User: A phenylalanine juts from a helix beside an open strand edge on my target, the C-terminal KH-like domain of the bacterial GTPase Der.

Target: MDTSPLNDLVERSVRKNPMARFQNRSMSISYATQTGIKPPTFIFFVPHAKGVHFSYERYLMNAIRSEFGFDKVPIKLIFRKKR

Starting minibinder: GSIVERYKLKVAGKTYILEVRPEEETISLIDENGNTSEREVDSPEEAEARGRALIKFAKKYLKKAKISAPDFMNKLYSILYKEGKDLESIVDQQ

Folding the sequences together gives this model.
Amino acid sequence: MDTSPLNDLVERSVRKNPMARFQNRSMSISYATQTGIKPPTFIFFVPHAKGVHFSYERYLMNAIRSEFGFDKVPIKLIFRKKR
Amino acid sequence: GSIVERYKLKVAGKTYILEVRPEEETISLIDENGNTSEREVDSPEEAEARGRALIKFAKKYLKKAKISAPDFMNKLYSILYKEGKDLESIVDQQ
Repeated sequence: MDTSPLNDLVERSVRKNPMARFQNRSMSISYATQTGIKPPTFIFFVPHAKGVHFSYERYLMNAIRSEFGFDKVPIKLIFRKKR
Repeated sequence: GSIVERYKLKVAGKTYILEVRPEEETISLIDENGNTSEREVDSPEEAEARGRALIKFAKKYLKKAKISAPDFMNKLYSILYKEGKDLESIVDQQ
């Protein structure tokens, strides 16, 4: 899929539910892209991959399923450090 | 090939797989439905250190049949999530 709808969703999701700080540093998602379809695989670029709480990852997974309809398939979420 | 350290865990009747890939600098957790949570770490050495901590914790946890899957996952993610500076002390404490 194109990255524009995914990034629009991510921007809306983060605006509605801001990411928790990590070690007193602000957290954000610079961009996201889909790199696979079997299973649907999404990479999120963040300042600190270890700073993404499990509950926030589930929040993003639920948002993706709701917007794009991946309700019955496994999803792979990858968090990478922004360069 | 890349070195992959893989562990299968059964918690409350559900199976989870932990994968540690030092050369890729990643740690992944896979649930029984195939949902995968993957995090990049900062070095091969950090991946190995966190992998060792996870292995040690998981072995200790596997001896306890009564701990719930959510409690195990919370503790597992605490180890993944906590600042890496204290990782060695966490491993030593158990």

How do they meet?

Model: Every structure and outcome here is a computational prediction, with no assay behind it. The binder's fourth strand, Asn35 to Glu40, pairs with the target strand running from Ile75 to Lys81. Binder Tyr77 rests against that phenylalanine, Phe54.

User: What would you expect from the binder replacements E40I, D42E and E83R?

Model: Expect much weaker binding. Binder Glu40 pairs with target Phe79, Asp42 forms a salt bridge with target Lys50, and Glu83 touches target Gln23. The variant has no reliable pose, so the cause is unclear.

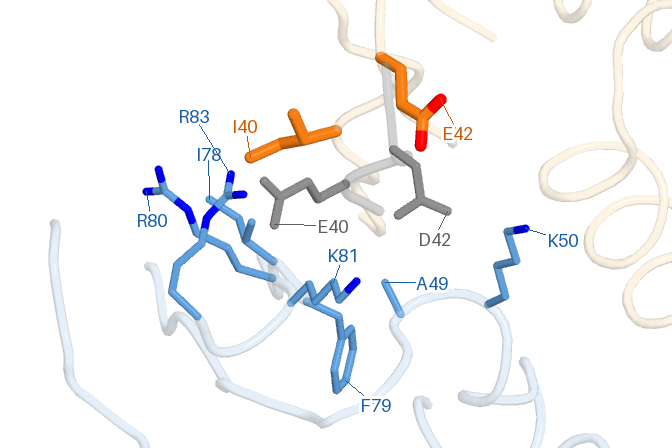
E40I and D42E near target Lys50, Phe79 and Arg80, with old side chains gray, new ones orange and target residues blue. Only one of the repeated predictions is pictured each time, with dashes for its possible hydrogen bonds; the discussion ignores those that don't recur across predictions.

User: Is the S37E, R50I, Y77S variant worse than the current lead?

Model: Yes, it is predicted to be far worse, with no convincing placement. Binder Ser37 hydrogen-bonds to target Glu57, which a glutamate might repel, and serine lacks Tyr77's ring for covering target Phe54. Removing binder Arg50's positive charge near target Lys50 does not compensate.

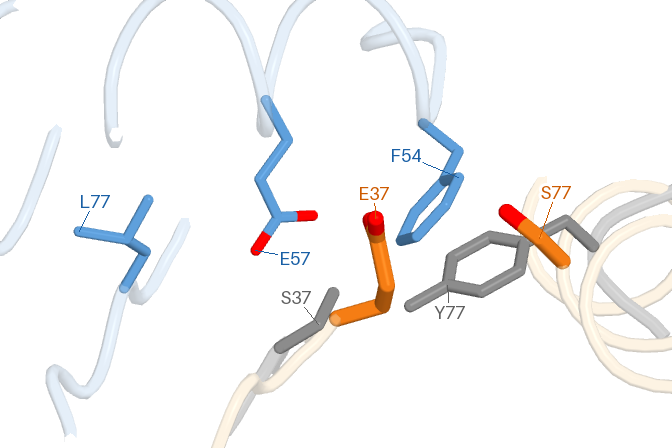
Y77S and S37E on the earlier pose, with target Phe54 and Glu57.

User: Does it bind better with R39N and D42N?

Model: No, far worse in the prediction, and its position becomes uncertain. Binder Arg39 bridges to target Glu57, lies against Phe79 and hydrogen-bonds to the backbone of Ala49 and Val52. Asparagine probably lacks the reach, and both replacements remove a pairing charge.

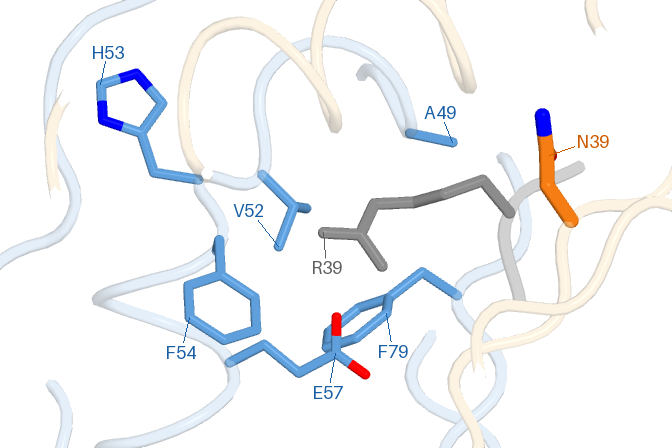
R39N with target Val52, Glu57 and Phe79.

User: What should I expect from R39A with E46T?

Model: Much weaker predicted binding, without a trustworthy pose. Alanine cannot supply binder Arg39's side-chain bonds, while threonine gives up binder Glu46's salt bridge to target Lys50.

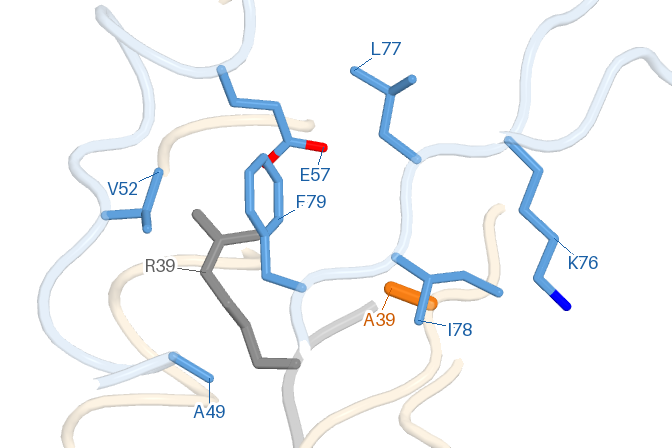
R39A on the earlier pose, with target Glu57 and Phe79.

User: Is E40Q with Y77F worse?

Model: No, they are predicted to be comparable, so the current lead stays. Binder Gln40 keeps the backbone pairing with target Phe79, and binder Phe77 still meets target Phe54. The lost charge and hydroxyl both seem dispensable.

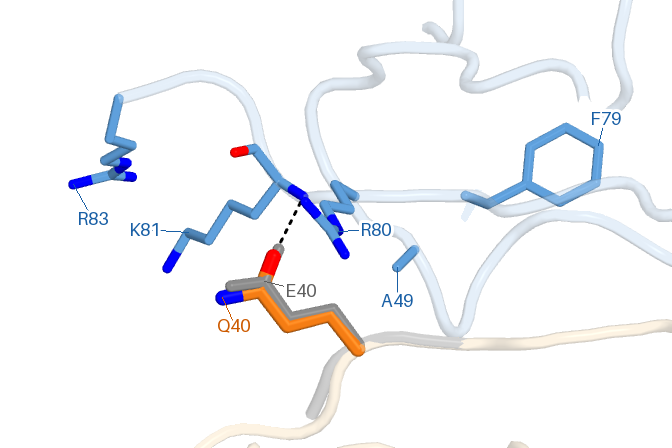
E40Q with target Phe79, Arg80 and Lys81.

User: Do R39M and E46Y improve binding?

Model: No, the prediction is far worse, with no dependable pose. Methionine is long like binder Arg39 but cannot bridge to target Glu57, and tyrosine removes a negative charge beside target Lys50.

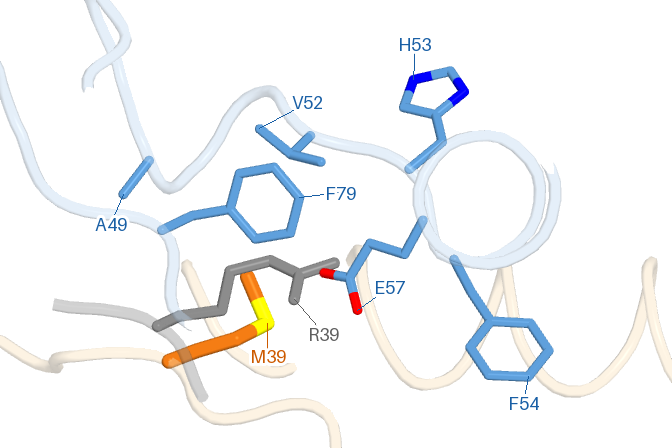
R39M with target Val52, Glu57 and Phe79.

User: What would E38P, D42M and Y81F do?

Model: Expect far weaker binding, with the arrangement unresolved. Binder Glu38 pairs with the target backbone at Leu77 and Phe79 and bridges to Lys76. Proline lacks the amide hydrogen for strand pairing, a plausible culprit, though the other replacements both alter contacts with target Lys50.

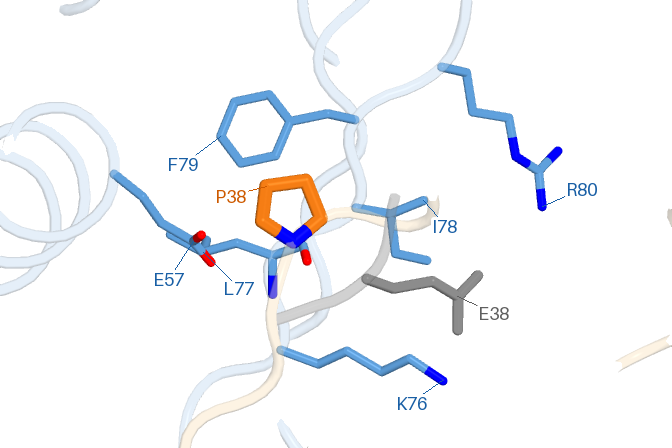
E38P on the earlier pose, with target Lys76, Leu77 and Phe79.

User: Is R39E with E83Y worse?

Model: Yes, far worse as modelled, and no pose is credible. Where binder Arg39 attracts target Glu57, glutamate would likely repel it. Tyrosine's effect near target Gln23 cannot be separated out.

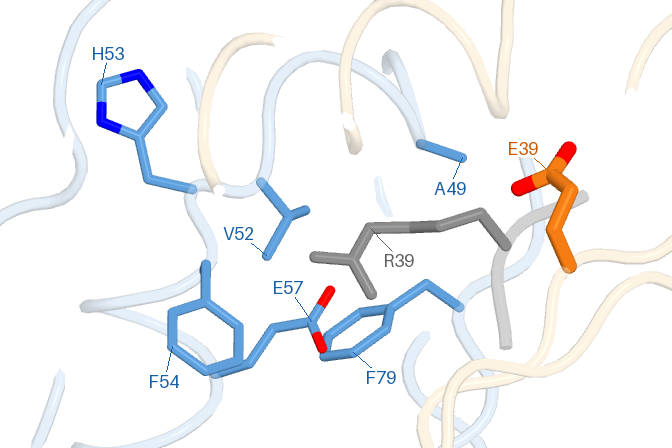
R39E with target Val52, Glu57 and Phe79.

User: Does it bind better with E40R, D42K and E46L?

Model: No, predicted binding is much worse. Binder Arg40 loses the backbone bonds and sits against the like-charged target Arg80. Binder positions 42 and 46 both lose their salt bridges to target Lys50. This positive patch appears to want acidic partners.

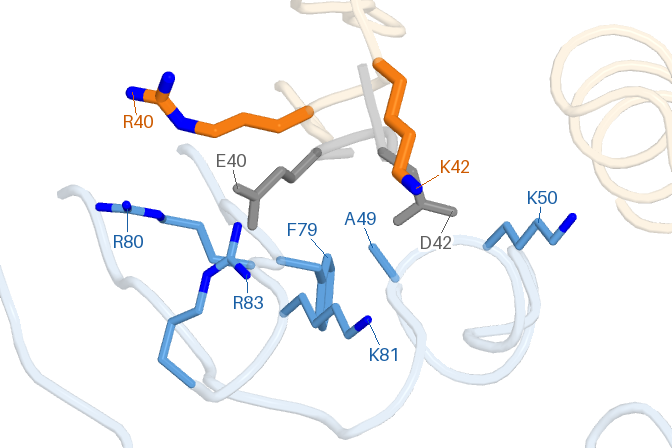
E40R and D42K with target Lys50 and Arg80.

User: What do you expect from E46L, Y77H and E83R?

Model: Much weaker binding, probably. Binder His77 keeps target Phe54 and adds His53, but Leu46 releases target Lys50 and Arg83 leaves target Gln23. The missing salt bridge is again a suspect.

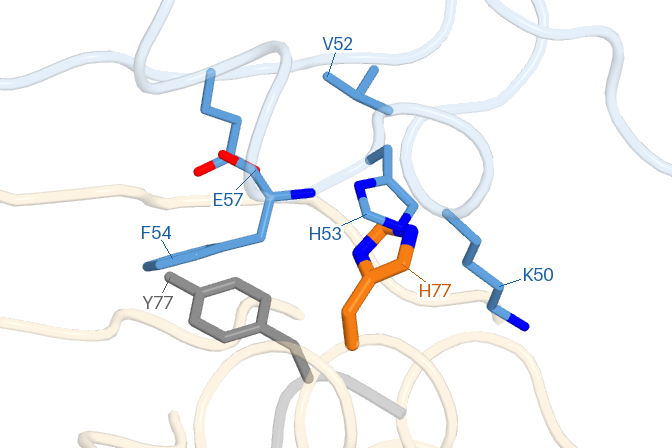
Y77H with target His53 and Phe54.

User: Is the N35I, T36D, Y81M variant worse?

Model: Yes, it is predicted to be worse, though less drastically. Binder Asp36 gains a salt bridge to target Lys76, and Met81 extends from target Lys50 to Gly51 and His53. However, binder Ile35 trades hydrogen bonds with target Arg65 and Ile75 for nonpolar contact, which may outweigh those gains.

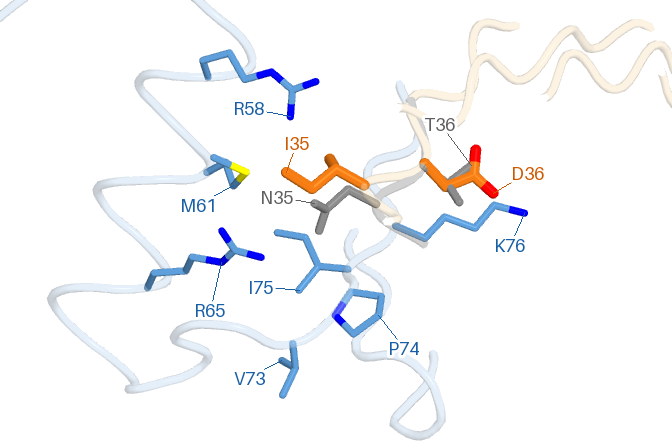
T36D and N35I with target Arg65, Ile75 and Lys76.

User: Do L62P, Y77F and E83P help?

Model: Yes, predicted binding improves, making this the current lead. Binder Phe77 stays on target Phe54, which binder Ser37 now also touches. Neither proline holds the target, but they may stiffen their loops. Y77F brought no gain alongside E40Q, so the prolines plausibly contribute.

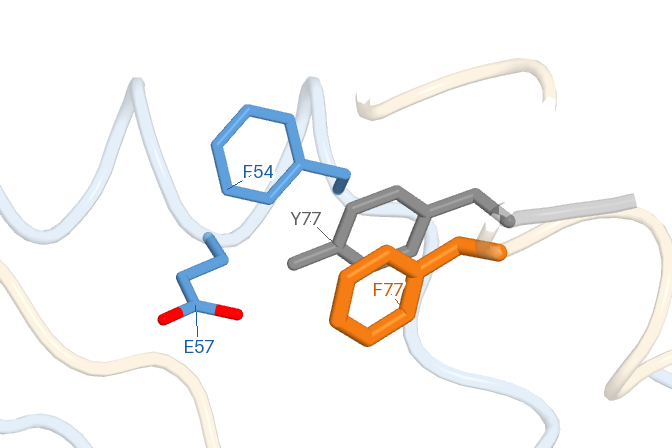
Y77F with target Phe54 and Glu57.

User: What would you expect from adding N74D and L80P?

Model: Stronger binding, probably, and both carry forward. Binder Asn74 touches target Phe54 and hydrogen-bonds to Ser55's backbone. Aspartate bonds to Phe54's backbone instead and also touches His53, perhaps because a carboxylate suits the start of a helix. Binder position 80 only grazes the target before and after, while binder Phe77 shifts from target Phe54 to Lys50.

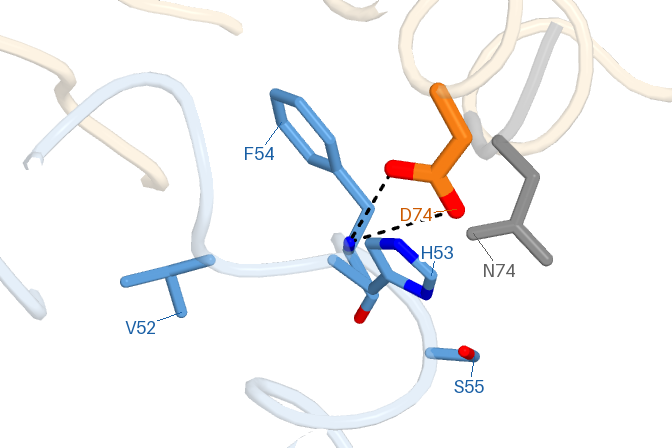
N74D, with the old binder on the new pose, beside target His53, Phe54 and Ser55.

User: Is the K10I, A69L, F77L variant worse than the current lead?

Model: No, it is predicted to be better and takes over. Binder Leu77 keeps the ring's contact with target Lys50. Elsewhere, binder Leu29 reaches target Phe54 and binder Ser78 bonds to target Gln23. Binder positions 10 and 69 stay off the target, so any effect of theirs is presumably indirect.

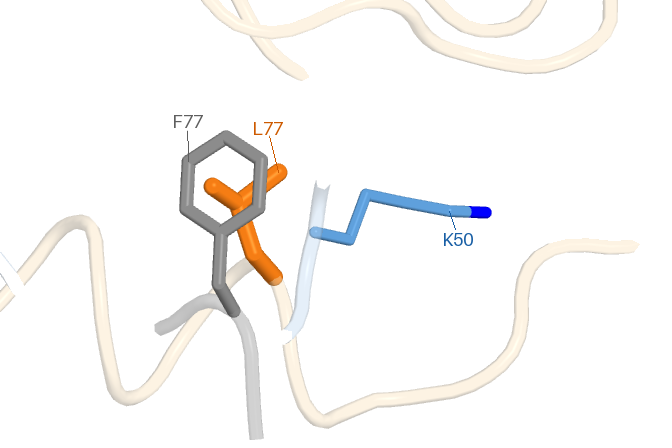
F77L with target Lys50.

User: Does it bind better with E38D, E46I and L77F?

Model: No, the prediction is far worse. Binder Asp38 keeps the strand pairing but bridges to target Arg80 instead of Lys76. Binder Ile46 loses target Lys50, and binder Phe77 moves from that lysine to target Phe54. Earlier leads tolerate phenylalanine here, so the other replacements look more suspect.

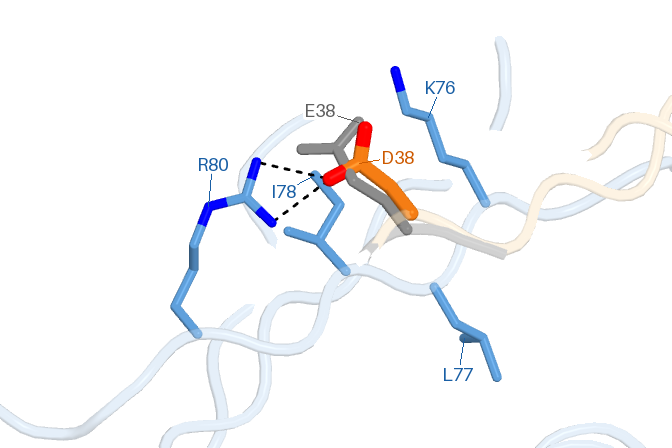
E38D with target Lys76, Ile78 and Arg80.

User: What would P62K, K85M and I90V do?

Model: Expect roughly unchanged binding, so the current lead stays. None of these binder positions holds the target before or after.

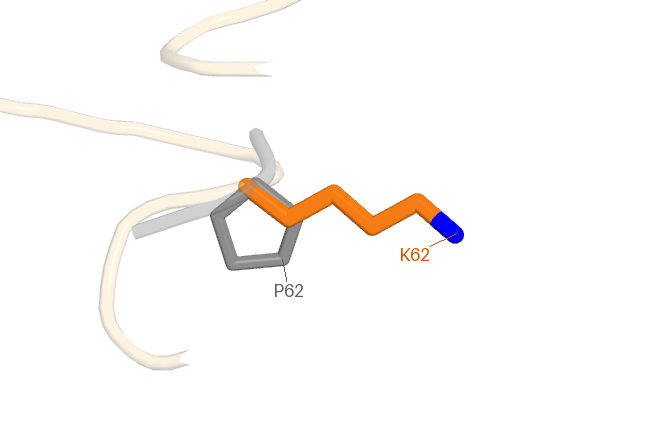
P62K, with no target residue near enough to draw.

User: Which design is best overall, and what does this target want?

Model: The design from the K10I, A69L, F77L round, which also carries L62P, N74D, L80P and E83P, is predicted to bind far better than the start.

Its sequence: GSIVERYKLIVAGKTYILEVRPEEETISLIDENGNTSEREVDSPEEAEARGRALIKFAKKYPKKAKISLPDFMDKLLSIPYKPGKDLESIVDQQ

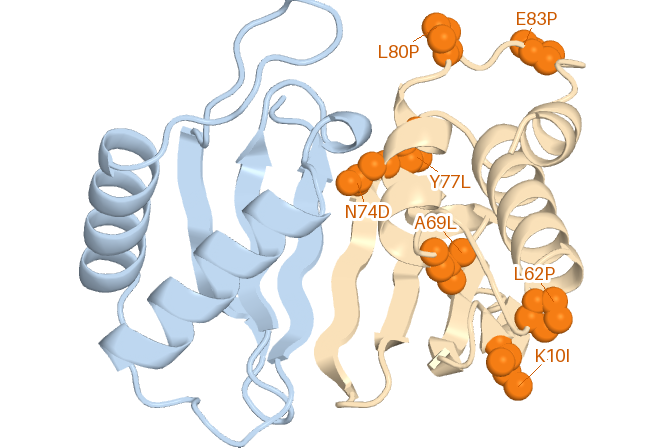
The final complex, target pale blue and binder pale orange, with changed side chains as orange spheres.

Every round combines replacements, so individual roles are inferred. The predictions favor an unbroken binder strand from 35 to 40, with hydrogen-bonding Asn35 and Ser37, Glu38 facing target Lys76, and Arg39 reaching target Glu57. Binder position 40 accepts glutamate or glutamine. Binder Asp42 and Glu46 meet target Lys50, and every variant altering 39, 42 or 46 fares far worse.

Around target Phe54, the predictions favor nonpolar cover from binder Leu29, Pro70 and Met73, with Asp74 bonding to the backbone and a hydrophobic residue nearby at 77. They disfavor proline within the pairing strand, acids facing target Glu57, and added positive charge beside target Lys50 or Arg80.